Client: How can a small protein grip a site that mixes greasy side chains, exposed backbone and scattered charges? My target is an AbrB family transcriptional regulator from Thermoprotei.

Target sequence: MVSLKLSSVVKIDPKGRVTIPLFIRESMDISEGRYMVLIADVDKKEMILTPITTKNEELYEIRVELQDKPGALADLTKAFLDMKLDILISKCSTIKRGEIGECTMIVEPGNKEIKPEEIEKKISELPVIYMVSVKPVEKNF

Starting binder, 64 residues: QEEFSDEEKQEIYELMAFLYDKAKDLDEFIFILEPNSVAVRLSKDSPLVRLSKDEAIKLYKELQ

Consultant: It has to cover the nonpolar surface while giving any buried polar groups a partner. The starting design lays its first helix against the target and pairs its first strand with the target's L88 to C92. All structures and binding changes here are predicted by a computational model, not measured. Each variant is compared with the baseline, the best design so far.

Client: Take binder mutations E28R, F31L and L33I. E28 forms salt bridges with the target's K44 and K91, while F31 and L33 pair with its S90 and L88 backbone.

Consultant: The variant ranks lower. Both backbone pairings survive, but R28 puts positive charge beside those lysines. Repulsion is a plausible cause, though the mutations aren't separated.

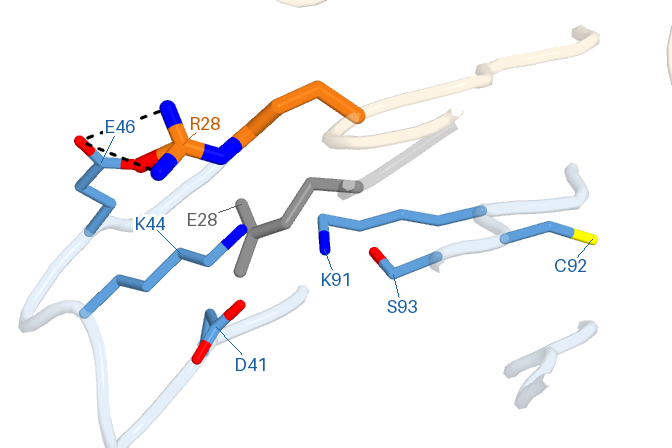
E28R near the target's K44 and K91, with the old side chain gray, the new one orange and target residues blue. The close-ups each come from a single predicted structure, whose polar contacts are dashed; the description keeps to bonds found in a majority of the models.

Client: What about Y13S with E34L? Helical Y13 rests against the target's T77, L81 and I87, and strand residue E34 only grazes its T50.

Consultant: Predicted affinity is higher, making this the baseline. Serine gives up most of the ring's contacts, but the binder's M16 now meets the target's L73 and I87, and L34 covers T50. The helix may settle better, or leucine may help; neither mutation can take sole credit.

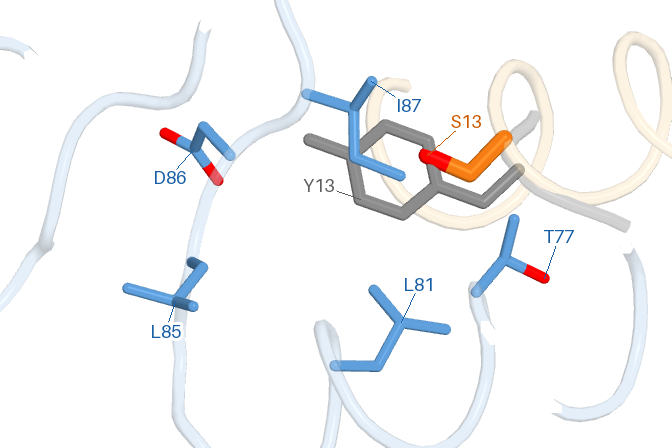
Y13S beside the target's T77, L81 and I87.

Client: And A39Y? This alanine, on the binder's second strand, has no consistent target contact.

Consultant: It is expected to enhance affinity, and is kept. The tyrosine reaches the target's I39 and I48, probably covering nonpolar surface that alanine is too short to reach.

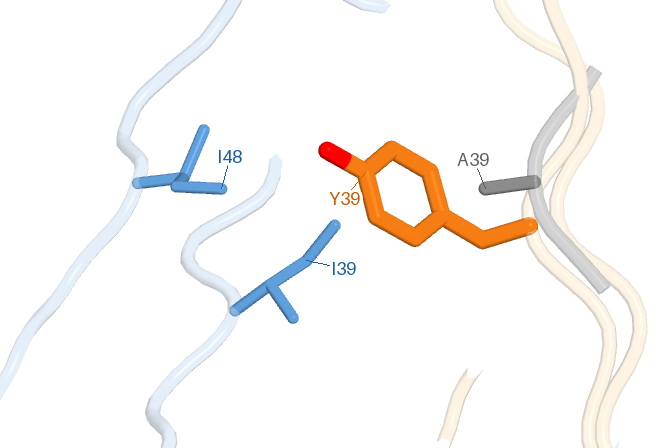
A39Y with the target's I39 and I48.

Client: Suppose I combine K9A, A17E and D25A. K9 and D25 form salt bridges with the target's D86 and R97, respectively, and A17 nestles against its L73 and A74.

Consultant: That is far less likely to bind, by the model, which cannot place the binder with confidence. Forcing a charge into a snug nonpolar spot could be costly, as could removing both bridges.

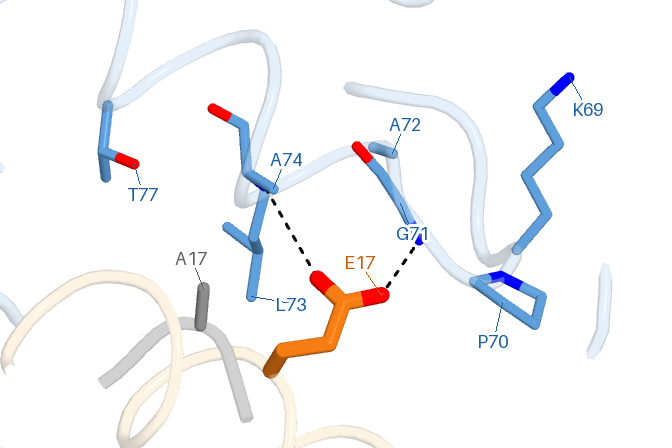
A17E near the target's L73 and A74.

Client: How do M16V, L33I and Y39F fare? M16 touches the target's L73 and I87, L33 its L88, and Y39 its I39 and I48.

Consultant: The predicted effect is strongly negative. V16 hardly reaches L73, and F39 loses the target's I39, although I33 picks up I87. Thinner packing at 16 and 39 may be responsible.

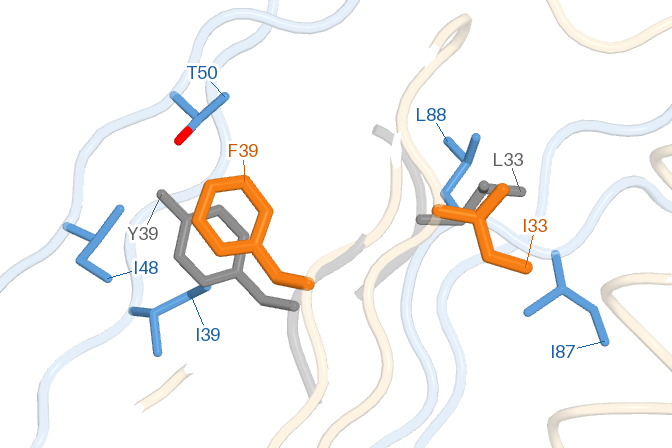
L33I and Y39F among the target's I39, I48, I87 and L88.

Client: Consider Y20H and D27E. Helical Y20 lies against the target's L73 and C92, and loop residue D27 bonds through its backbone to the target's S93.

Consultant: Predicted affinity is lower. Histidine keeps both contacts, while E27 loses the hydrogen bond. That loss, or a more polar ring against leucine, might explain it.

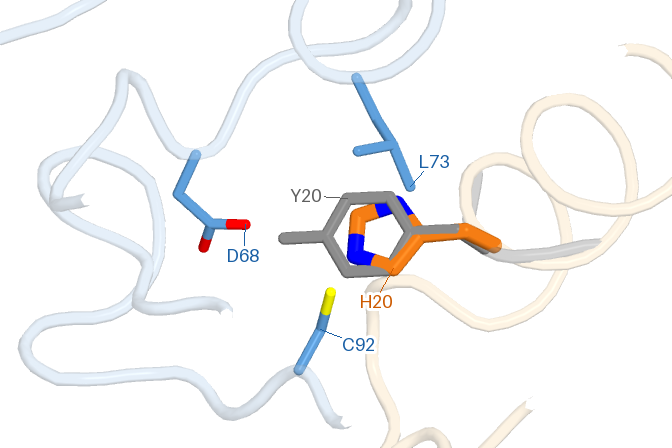
Y20H with the target's L73 and C92.

Client: What if D25R reverses the charge of the loop aspartate that pairs with the target's R97?

Consultant: It ranks higher and becomes the baseline. R25 lies along the target's D68, K69 and P70, forms a salt bridge with D68, and bonds through its backbone to T94 and R97. These gains apparently outweigh the like charge of R97 nearby.

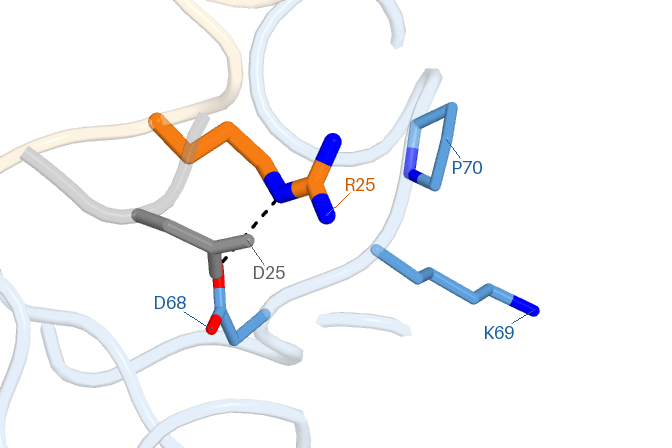
D25R by the target's D68, K69 and P70, with the old binder laid onto the new pose.

Client: Then K22R, L33I and P35I? K22 has no lasting contact, L33 touches the target's L88, and loop residue P35 meets its I52, T53 and T54.

Consultant: Predicted affinity is much lower. R22 finds no partner, I33 keeps only the backbone pairing, and I35 loses I52. Proline may be shaping the turn after the strand, but it isn't changed alone.

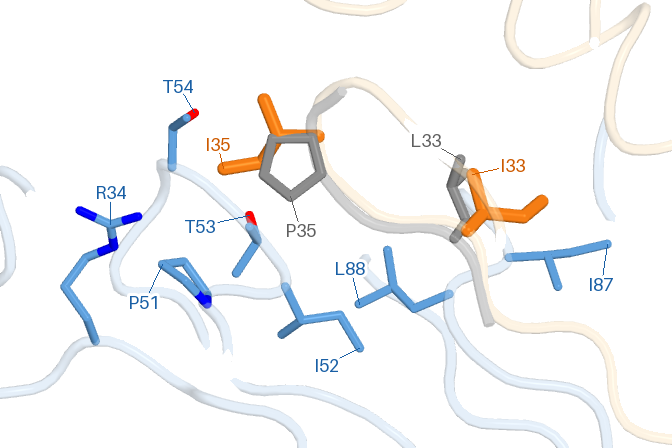
P35I and L33I near the target's I52, T53, T54 and L88.

Client: How about E7K, K24G and L33I? E7 has no regular contact, K24's backbone bonds to the target's R97, and L33 still touches its L88.

Consultant: This variant is more likely to bind, by the model, so all three carry forward. K7 stays unengaged, while G24 and I33 keep their backbone bonds. The contacts offer no clear explanation, though glycine might ease the loop's bend.

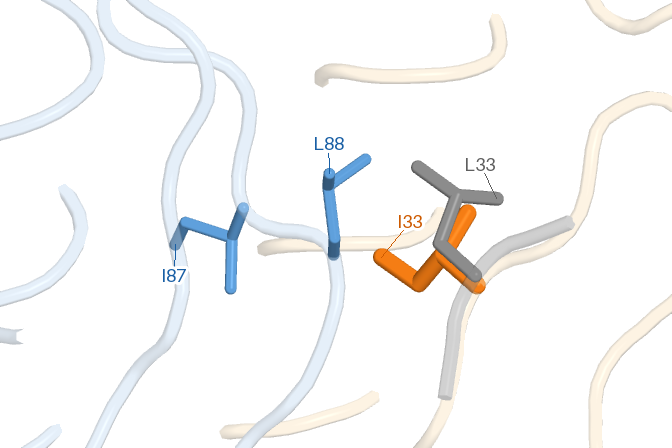
L33I beside the target's I87 and L88.

Client: What happens with Q10V and L34S? Q10 leans on the target's L81, and L34 on its V37 and T50.

Consultant: The ranking is essentially unchanged, and the baseline stays. V10 still meets L81, whereas S34 merely brushes the target's P51. Leucine's packing seems dispensable, unless other changes offset its loss.

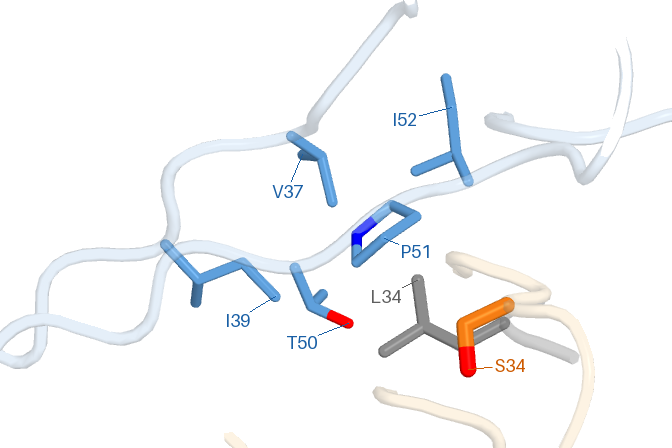
L34S near the target's V37, T50 and P51.

Client: And D21F? This helical aspartate touches the target's P70 and hydrogen-bonds to its G71 backbone.

Consultant: It ranks far lower. Phenylalanine meets P70 but cannot make the hydrogen bond, and the binder's R25 loses its own contact with P70. This spot seems to need a compact polar partner for the backbone.

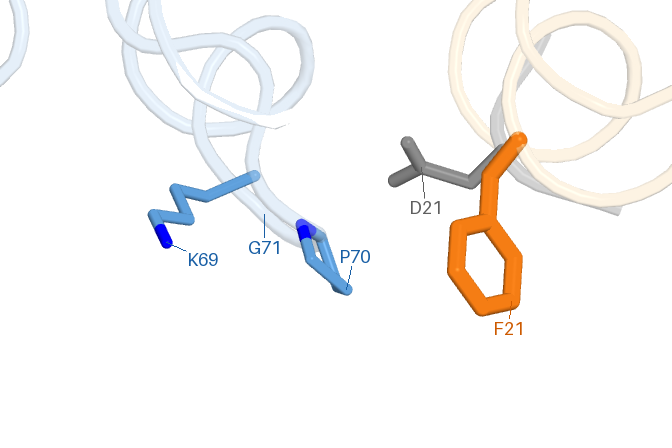
D21F with the target's P70 and G71.

Client: Take Q1N with F29L. Q1 has no stable contact, while F29 engages the target's C92 through both backbone and side chain.

Consultant: The pair is expected to reduce affinity sharply. L29 keeps only the backbone bond, and the binder's D27 and E28 lose hydrogen bonds to the target's strand. The ring probably helps seat this stretch, although Q1N isn't ruled out.

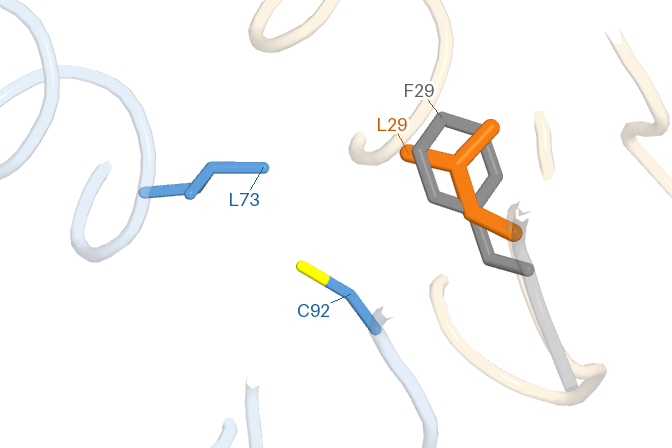
F29L by the target's L73 and C92.

Client: What does I33K do? I33 contributes just its backbone pairing with the target's L88.

Consultant: The predicted effect is about neutral, so it isn't adopted. K33 keeps the pairing and forms a salt bridge with the target's D86, but the binder's K9 loses its bridge there. One seems simply to replace the other.

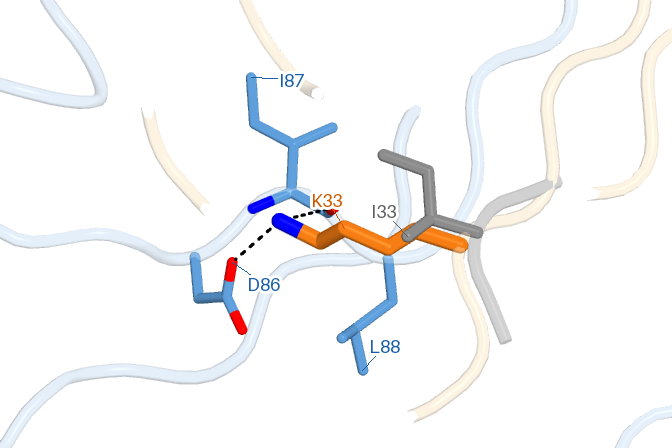
I33K with the target's D86, I87 and L88.

Client: Suppose S13F, R25D and I33R come together. S13 skims the target's T77, L81 and I87, R25 spans its D68 to P70, and I33 pairs with its L88.

Consultant: That is less likely to bind, by the model. F13 gains packing and R33 bridges to the target's D86, but the binder's M16 loses its contacts, and D25 trades the D68 patch for R97. Undoing D25R probably costs something, and bulk at 13 may too.

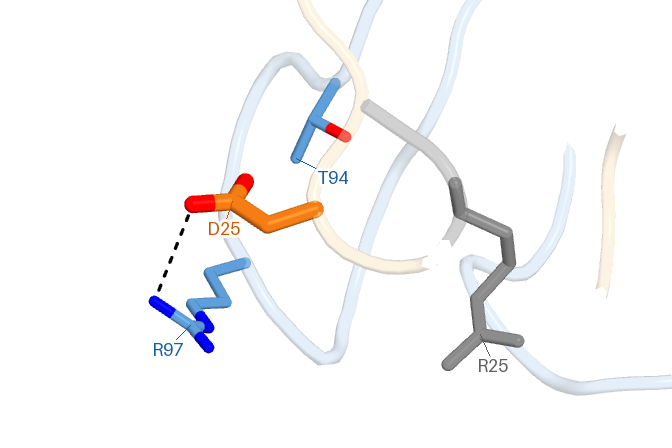
R25D near the target's T94 and R97, with the old binder laid onto the new pose.

Client: And G24V, where the glycine backbone bonds to the target's R97?

Consultant: Predicted affinity is much lower. That bond disappears, and the binder's R25 loses packing against the target's D68 and K69. Since lysine can make the bond too, valine's branching near the backbone may be what distorts the loop.

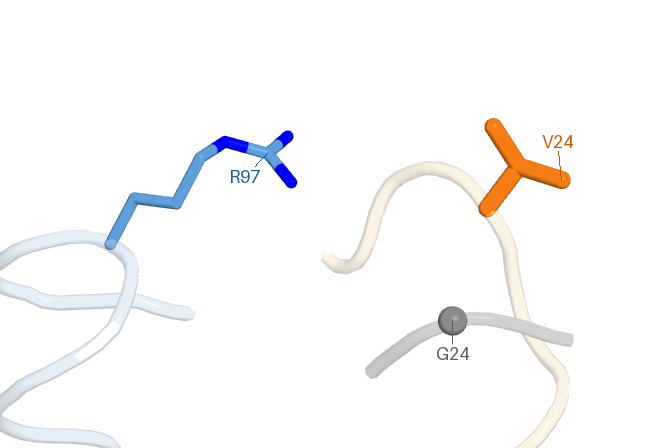
G24V beside the target's R97.

Client: What about R25D with D27A? R25 bridges to the target's D68, and D27's side chain bonds to its T94 backbone.

Consultant: The variant ranks far lower. D25 pairs with the target's R97, but both of those links vanish, as do backbone bonds from the binder's G24 and E28. The loop likely loses its anchoring.

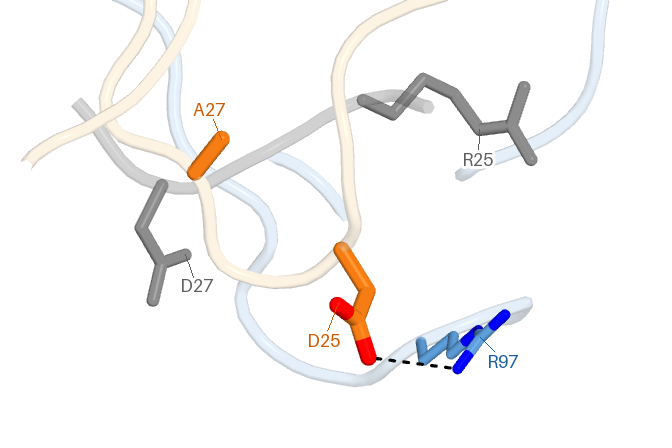
R25D and D27A near the target's R97, with the old binder laid onto the new pose.

Client: Which design comes out best overall?

Consultant: The one carrying E7K, Y13S, K24G, D25R, L33I, E34L and A39Y. It ranks far higher than the start, with a confidently predicted interface.

Final sequence: QEEFSDKEKQEISELMAFLYDKAGRLDEFIFIILPNSVYVRLSKDSPLVRLSKDEAIKLYKELQ

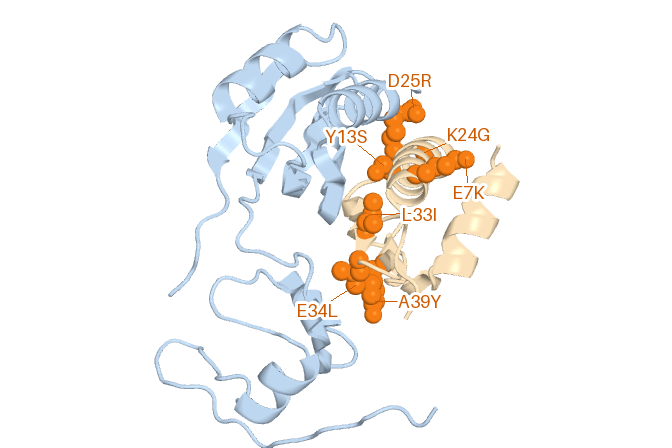
The final complex, with the target pale blue, the binder pale orange and side chains that differ from the start as orange spheres.

Client: So what does this target want from a binder?

Consultant: The predictions favor a binder strand, positions 28 to 33, paired with the target's L88 to S93 backbone. The clearest side-chain preferences, from single mutations, are aspartate at 21 for the target's G71, arginine at 25 for its D68 patch, tyrosine at 39 for its I39 and I48, and glycine over valine at 24.

Combined mutations suggest, less firmly, keeping the binder's M16, small A17 and aromatic Y20 and F29 around the target's L73 and C92, along with D27, P35 and a lysine near the target's D86. Positions 10, 33 and 34 look more tolerant. The predictions discourage a large nonpolar ring at 21 and branching at 24, and more tentatively bulk at 13, charge at 17 and positive charge at 28.